# Nanobody substitutions against a RelE/ParE family toxin

The target is a type II toxin-antitoxin system RelE/ParE family toxin, or possibly one domain of it.

Target sequence: MEFYSVLLKPSVEKDFRGLPKAILSRVFSAIENLGEEPFPSKAAKLEGMDRTFRIRIGDYRIIYEVEKTKKVITILYVRHRREVYRRF

Starting nanobody, numbered sequentially along the chain: QVQLVESGGGLVQPRGSLRLSCAASGFTLSILYMSWYRQAPGKEREMVSTIKMYSGGTNYSDSVKGRFTISRDNAKNTVYLHMNSLKPEDTAVYYCNARSFGENPWGQGTQVTVSS

This is the structural model for those sequences.
């Protein structure tokens, strides 16, 4: 079985440190499943953004980008739903 | 420094059992997957088994299903490969692999030899 490579945008390490421990565990579980299946039914594509998707984990959102040709997923940020309003 | 150290290889009779261990250290971020691969002389390295470190989901190659079991001990940051019903075609160097964020290191391997 071939997995996608999972990369982090540099700021995401800080995002991880800011998460409650129980949420962080669920986030990592979701990320490991994305490496196997990058387009789960619960993921929503973000309008106006190329190859960018969102998954909900409680009140938090995982925002990620998929490059199918290179089989790479890049985690862009993991933020509380209220903090996902910035234009970019 | 990121390290994977395999152990538990050796010489075993056909239909015997063996347990391999892989201890991980030096990772600054969480490990997502740990896997066992094997390579027989003159052949390409092939996947044997993979375990997802958070969900616990496992995968096996068809050649080992029902005979091998991968398991984990997160407290020791270690994974195991329990090999039962061993056959001569299982003879190979067995390698541990880990995938973390952007890192994909390999261990140096442990030899398993199945002979009558």
């Amino acid at each position: 079985m071939e997995f996608y490579s999972v990369l982090l945008k540099p700021s995401v390490e800080k995002d991880f440190r800011g998460l409650p421990k129980a949420i962080l565990s669920r986030v990592f579980s979701a990320i490991e499943n994305l490496g196997e299946e990058p387009f789960p039914s619960k993921a929503a594509k973000l309008e106006g953004m190329d190859r960018t998707f969102r998954i909900r984990i409680g009140d938090y959102r995982i925002i990620y980008e998929v490059e199918k040709t290179k089989k790479v997923i890049t985690i862009l940020y993991v933020r509380h739903r209220r903090e996902v309003y910035r234009r970019f | 420094q990121v390290q994977l150290v395999e152990s538990g290889g050796g010489l075993v009779q056909p239909r015997g059992s063996l347990r391999l261990s892989c201890a991980a250290s030096g990772f600054t971020l969480s490990i997502l997957y740990m896997s066992w691969y094997r390579q027989a002389p003159g052949k390409e390295r092939e996947m044997v088994s993979t375990i997802k470190m958070y969900s616990g989901g496992t995968n096996y190659s068809d050649s080992v299903k029902g005979r091998f079991t991968i398991s984990r001990d997160n407290a020791k940051n270690t994974v195991y490969l329990h090999m039962n019903s061993l056959k001569p075609e299982d003879t190979a160097v067995y390698y541990c692999n880990a995938r973390s964020f952007g890192e994909n290191p390999w261990g140096q391997g442990t030899q398993v030899t199945v002979s009558s």

All structures and binding outcomes here are computed predictions, and none comes from an assay.

## 1. R99G

The R99G variant's affinity is estimated to be far lower than that of the starting sequence, which remains the parent. Arg99 in CDR3 hydrogen-bonds to the backbone of target Phe3, while glycine makes no steady contact. The pose shifts, and binder Tyr33 loses its packing and backbone hydrogen bond with target Glu32. The arginine may help hold the binder in register.

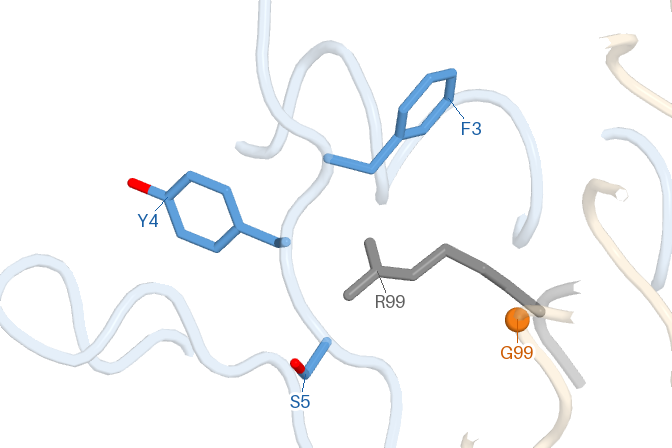
R99G near target Phe3, Tyr4 and Ser5, with the old side chain gray, the new one orange and target residues blue. Each close-up shows one of several predicted models, with close polar atoms joined by dashes; some don't hold up in repeat predictions, and the text doesn't count them.

## 2. F101Y

Introduced into this binder, F101Y severely impairs predicted binding and is dropped. Phe101 in CDR3 sits against a hydrophobic patch formed by target Val6, Leu8, Phe16, Phe28 and Ile31. Tyrosine loses Phe16 and Phe28, and binder Arg99 loses its hydrogen bond. A hydroxyl is probably hard to accommodate in such a greasy site.

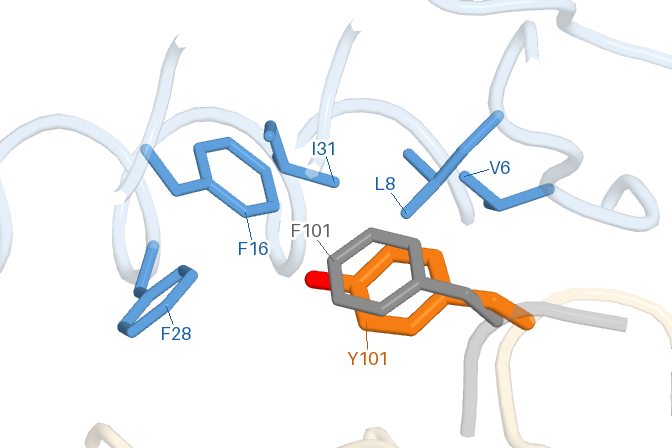
F101Y among target Val6, Leu8, Phe16, Phe28 and Ile31.

## 3. L32V+Y33G+G102S

With L32V+Y33G+G102S, modelled affinity falls sharply, so the parent sequence stays. In CDR1, Leu32 ordinarily rests on target Val6, Ile31 and Glu32, while Tyr33 covers target Phe3 and hydrogen-bonds to the Glu32 backbone. Gly102 in CDR3 pairs backbone to backbone with target Val6. The candidate has no reliable pose, and the damage cannot be divided among its substitutions.

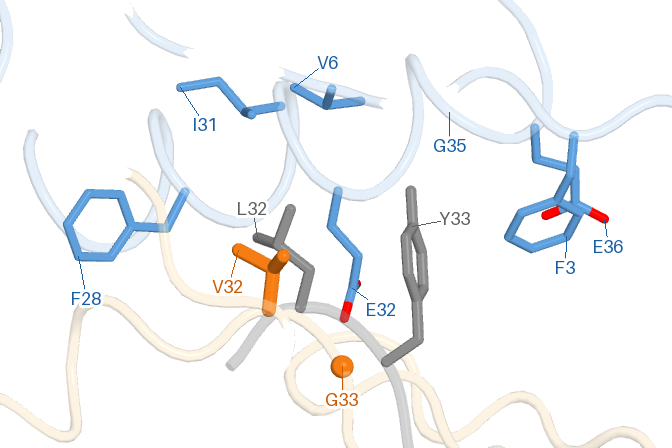
Y33G and L32V near target Phe3, Val6, Ile31 and Glu32.

## 4. M53R

Carrying M53R, the binder is expected to underperform the parent sequence by a wide margin. Met53 in CDR2 hydrogen-bonds to target Glu32 through its backbone. Arginine could in principle do the same, yet no dependable complex emerges. The contacts do not explain why, and methionine stays.

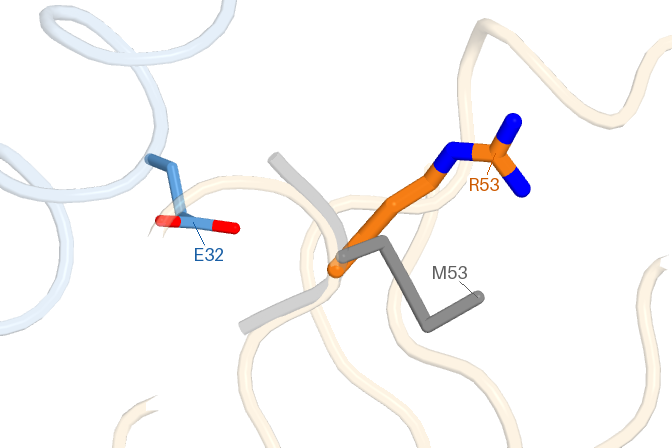
M53R beside target Glu32.

## 5. K52R

Predicted affinity following K52R turns out lower, and lysine is retained. Lys52 in CDR2 lies against target Glu32, hydrogen-bonds to Asn33 and forms a salt bridge with Glu36. Arginine preserves all of this, and binder Tyr33 even gains contact with Glu36, but binder Arg99 loses its bond to the target Phe3 backbone. The larger charged group may disturb the fit nearby.

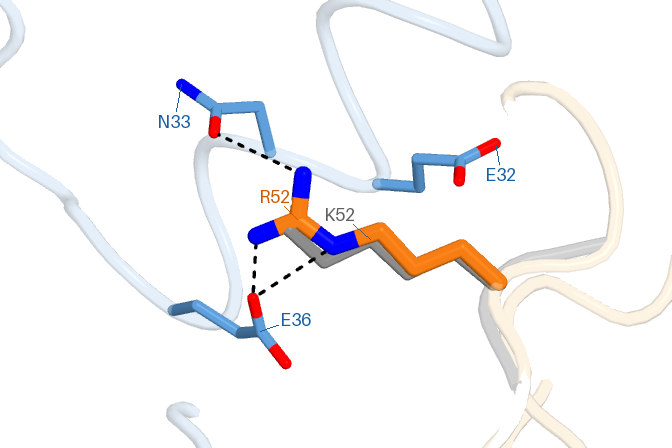
K52R with target Glu32, Asn33 and Glu36.

## 6. L32I+Y33H+S55D

The L32I+Y33H+S55D candidate's estimated affinity is far below that of the parent sequence, so it is discarded. The model cannot place it with confidence. Besides altering the CDR1 side chains that meet target Val6 and Phe3, it replaces Ser55 in CDR2, whose backbone and hydroxyl both bond to target Glu32. Aspartate could repel that glutamate, though its effect is not isolated.

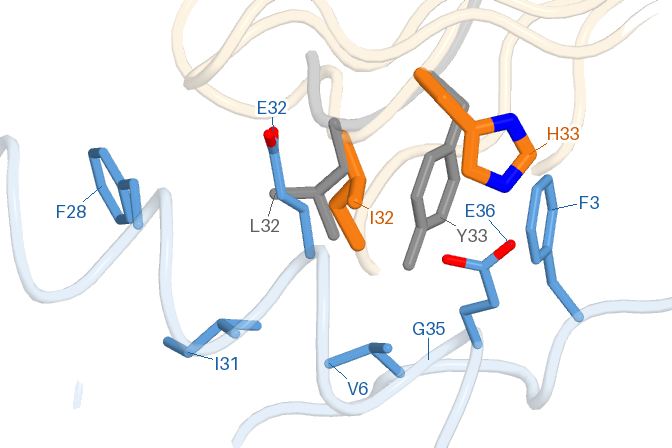
L32I and Y33H laid onto the earlier design's pose, near target Phe3, Val6, Ile31 and Glu32.

## 7. F101S

In this binder, F101S greatly weakens predicted binding and is not kept. Serine is too small and polar to cover the target patch around Val6, Leu8 and Phe28, and no convincing pose remains. Taken with F101Y, this suggests that the site needs both bulk and a nonpolar surface.

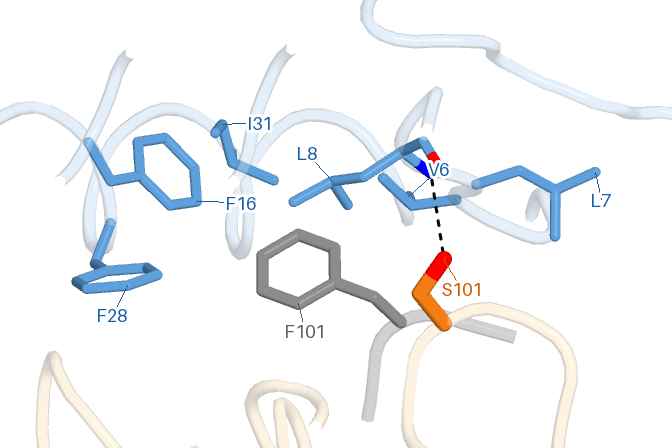
F101S facing target Val6, Leu8, Phe16, Phe28 and Ile31.

## 8. L29I

With L29I introduced, computed affinity rises, and this candidate becomes the parent sequence. Leu29 in CDR1 rests against target Glu13. Isoleucine keeps that contact and also reaches target Phe16, part of the patch that binder Phe101 occupies. Its different branching seems to extend the hydrophobic coverage without adding size.

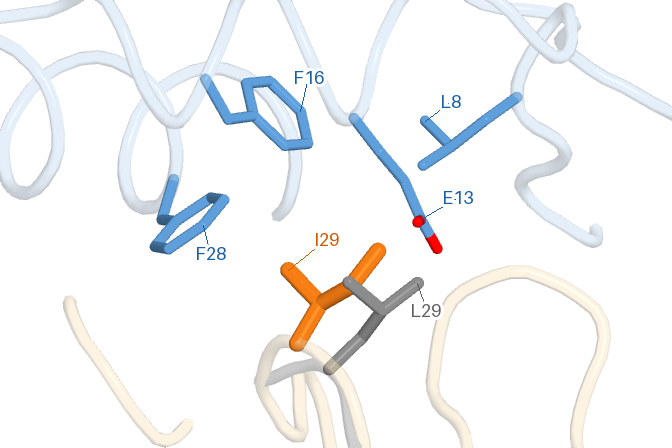
L29I near target Leu8, Glu13, Phe16 and Phe28.

## 9. S30G+L32Y+Y33F

With S30G+L32Y+Y33F included, the binder is predicted to fall well short of the parent sequence, which stands. Binder Gly30 gives up serine's contact with target Phe28, while Tyr32 still meets target Val6 and Glu32. Binder Phe33 stays on target Phe3 but no longer touches Glu32, and it lacks the hydroxyl needed to bond to that backbone. The missing bond is a plausible cost, although the other changes may contribute.

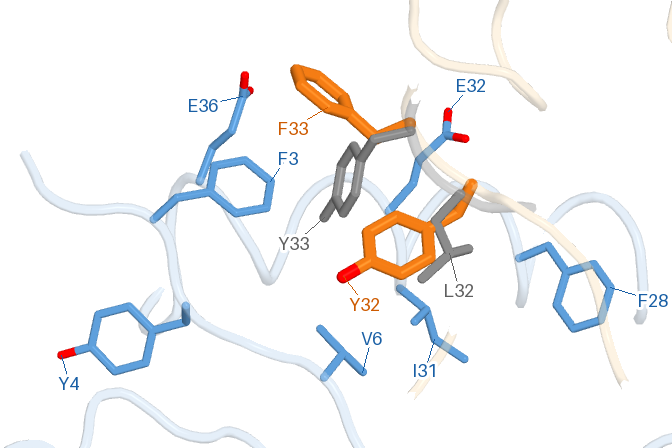
L32Y and Y33F near target Phe3, Val6 and Glu32.

## 10. L32I

Modelled affinity after L32I alone turns out much lower, so leucine stays. Its packing against target Val6 and Glu32 gives way to an uncertain pose. Isoleucine branches closer to the backbone, which may not fit here. The very swap that helps at binder position 29 hurts at position 32, and it could account for the result of candidate 6 by itself.

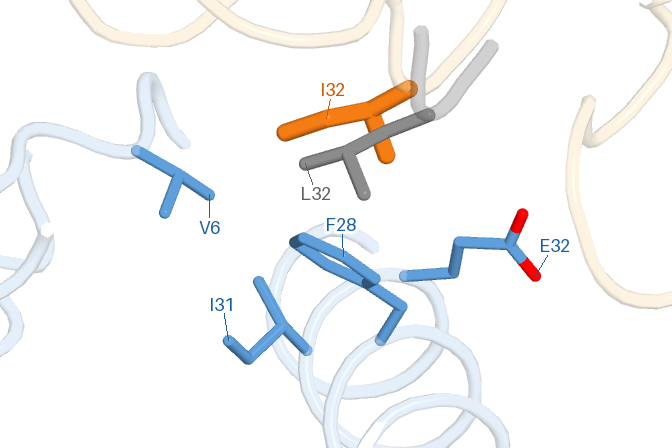
L32I among target Val6, Phe28, Ile31 and Glu32.

## 11. I29P+L32I+S55F

The I29P+L32I+S55F variant is estimated to bind far more weakly than the parent sequence and is set aside. It docks differently. Binder Pro29 meets target Leu8 instead of Glu13 and Phe16, and Ile32 moves to target Phe28. Binder Phe55 lies on target Leu24, Ser25 and Phe28, without serine's bonds to Glu32. These contacts belong to another pose, so they say little about each residue's fit in the original one.

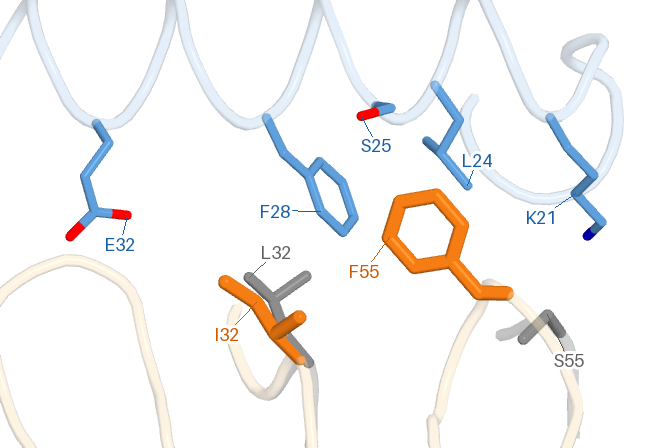
S55F and L32I near target Leu24, Ser25, Phe28 and Glu32, with the old binder laid onto the new pose.

## 12. N59Y

Introducing N59Y improves predicted binding, and it is carried forward with Ile29. In the parent sequence, Asn59 of CDR2 only grazes target Phe3 and Glu36. Tyrosine packs against target Met1, Phe3 and Glu36, and hydrogen-bonds to Glu36. This mixed surface appears to suit a ring for the nonpolar residues and a hydroxyl for the carboxylate.

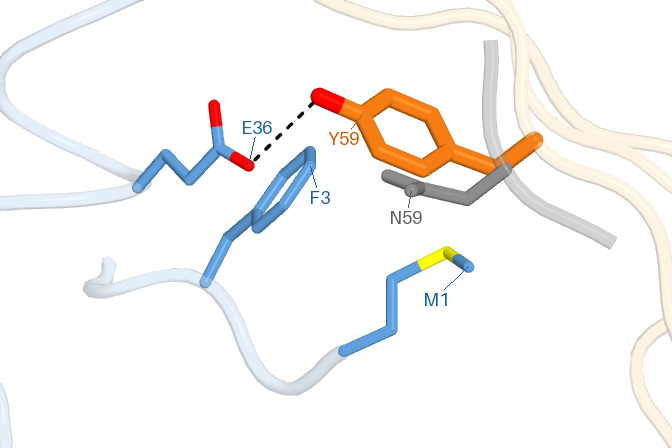
N59Y with target Met1, Phe3 and Glu36.

## 13. K52Y+Y54S+R99Y

With K52Y+Y54S+R99Y, expected affinity drops steeply, and the parent sequence is unchanged. The candidate lacks a trustworthy pose. It removes the lysine that pairs with target Glu36, the arginine now resting on target Phe3, and the CDR2 Tyr54 ring that lies along target Ser25, Phe28, Ser29 and Glu32. Any of these losses could matter.

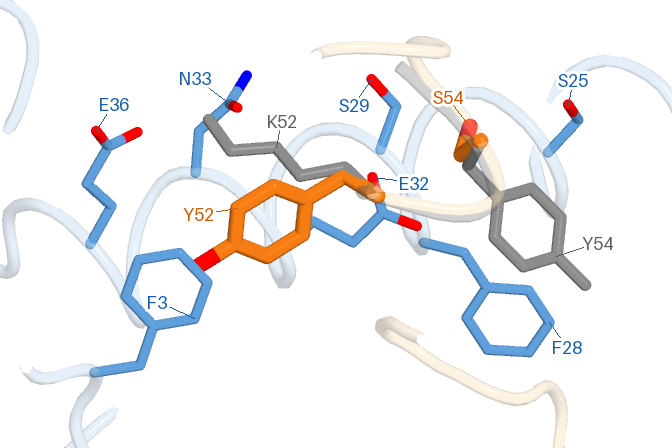
K52Y and Y54S laid onto the earlier design's pose, near target Phe28, Ser29, Glu32, Asn33 and Glu36.

## 14. S55Y

With S55Y as its only change, the binder is expected to trail the parent sequence badly, so serine stays. Tyrosine keeps the binder's backbone bond to target Glu32 but loses the side-chain bond and adds no packing. Binder Ile29 also leaves target Phe16, and binder Tyr59 loses its hydrogen bond to target Glu36. In this setting, the ring appears to unsettle the wider interface.

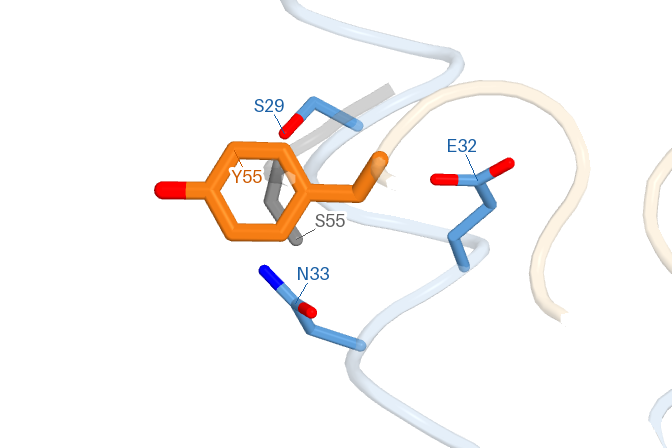
S55Y near target Ser29, Glu32 and Asn33.

## 15. L32R+K52I+Y59W

Computed affinity following L32R+K52I+Y59W is much lower, and none of these is kept. No pose is well supported. Arginine puts a charge where leucine meets target Val6, isoleucine cannot form a salt bridge with target Glu36, and tryptophan lacks the hydroxyl suited to that same glutamate. Their separate effects are unknown.

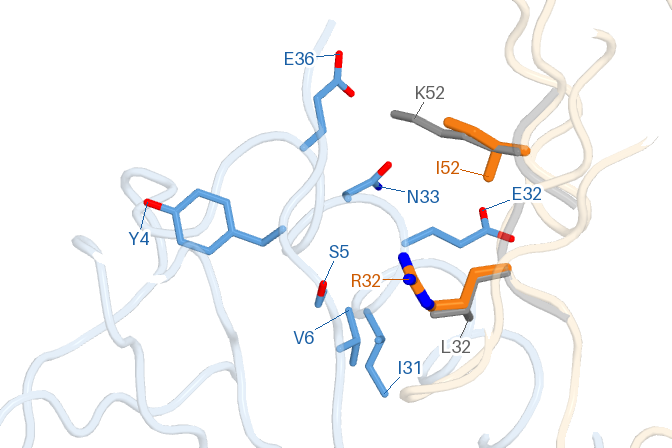
L32R and K52I laid onto the earlier design's pose, near target Val6, Glu32, Asn33 and Glu36.

## 16. S30G+S55Y+G57K

The S30G+S55Y+G57K candidate's affinity is estimated to be higher than that of the parent sequence, which it replaces. Binder Tyr55 now packs against target Ser29 and Asn33 while keeping its backbone bond to Glu32. Binder Gly30 lets go of target Phe28, and Lys52 gains contact with target Phe3. Lys57 in CDR2 just brushes target Glu36, where glycine made no lasting contact.

Since S55Y alone is strongly unfavorable, its effect seems to depend on its companions. Glycine might let the binder settle differently, or lysine might complement the acidic surface, but no single substitution can take the credit.

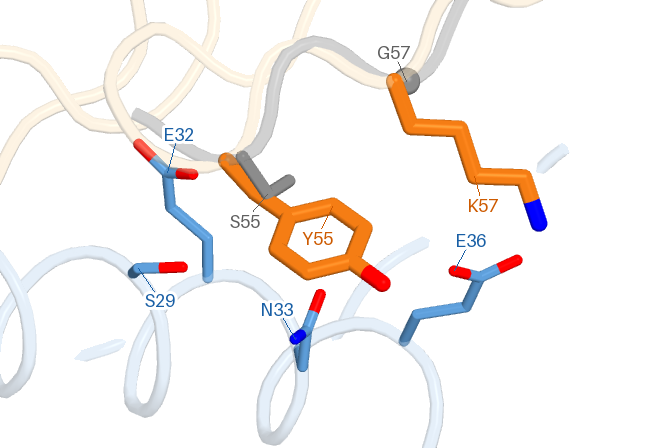
S55Y and G57K near target Ser29, Glu32, Asn33 and Glu36.

## 17. Y59N

Introduced into this binder, the reversion Y59N sharply reduces predicted binding, so tyrosine stays. Asparagine keeps no steady hold on target Met1, Phe3 or Glu36. The loss spreads through CDR2: Lys52 leaves target Phe3, Met53 loses its backbone bond to target Glu32, and Tyr55 leaves target Ser29. Tyr59 seems to support the whole loop's placement.

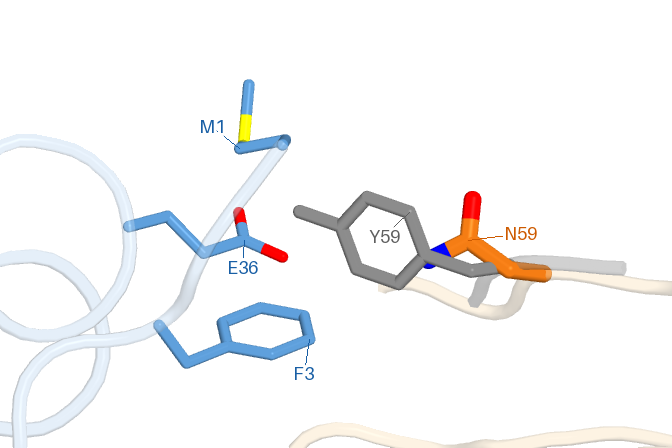
Y59N facing target Met1, Phe3 and Glu36.

## 18. K52R

With K52R in the current background, modelled affinity falls a long way, and lysine is again retained. Arginine keeps the bonds to target Asn33 and Glu36 and adds a salt bridge to Glu32. However, it loses contact with target Phe3, although binder Arg99 gains it. Binder Tyr55 also comes off target Ser29 and Asn33, and binder Phe101 off target Phe16. As in candidate 5, arginine appears to satisfy its local partners at the expense of contacts elsewhere.

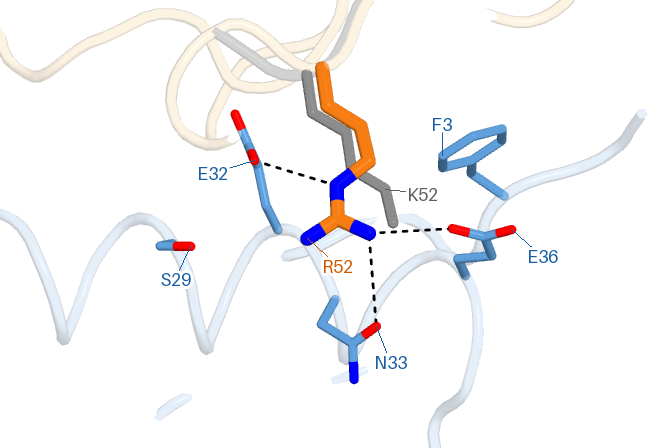
K52R among target Phe3, Ser29, Glu32, Asn33 and Glu36.

## What the predictions favor

The best design overall is candidate 16, which carries L29I+S30G+S55Y+G57K+N59Y. It has a confidently modelled interface and is predicted to bind far better than the starting nanobody.

Final sequence: QVQLVESGGGLVQPRGSLRLSCAASGFTIGILYMSWYRQAPGKEREMVSTIKMYYGKTYYSDSVKGRFTISRDNAKNTVYLHMNSLKPEDTAVYYCNARSFGENPWGQGTQVTVSS

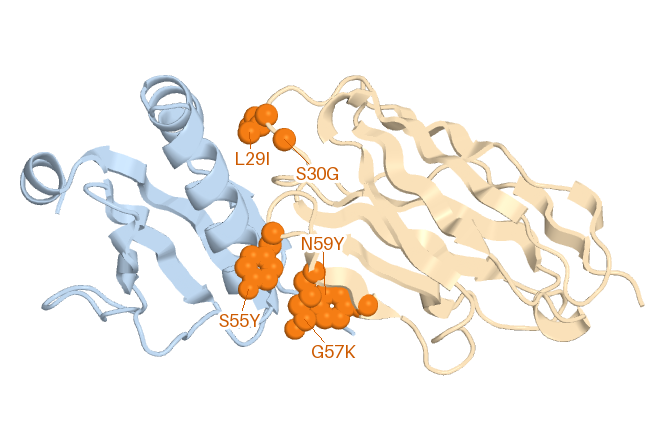
The final complex, with the target pale blue, the binder pale orange and side chains that differ from the start as orange spheres.

On the target's hydrophobic patch of Val6, Leu8, Phe16, Phe28 and Ile31, the predictions favor nonpolar side chains of particular shapes: binder Phe101 at the center, Leu32 beside it and Ile29 reaching Phe16. Binder Gly102 adds a backbone bond to target Val6.

Along the target helix, Glu32 is the hub. It receives backbone hydrogen bonds from binder Met53, Tyr54 and Tyr55, and its own backbone bonds to binder Tyr33. Toward target Phe3 and Glu36, the predictions favor lysine at binder position 52 for the salt bridge and tyrosine at 59 for both packing and hydrogen bonding. Tyr55 is favored only in combination with Gly30 and Lys57.

The changes to avoid in the binder are tyrosine or serine at 101, isoleucine at 32, arginine at 52 or 53, and a return to asparagine at 59. Glycine at 99 is also disfavored, even though Arg99 makes no steady contact in the final model. Even conservative swaps can be costly here, and the predictions favor those that add contact while leaving the rest of the interface in place.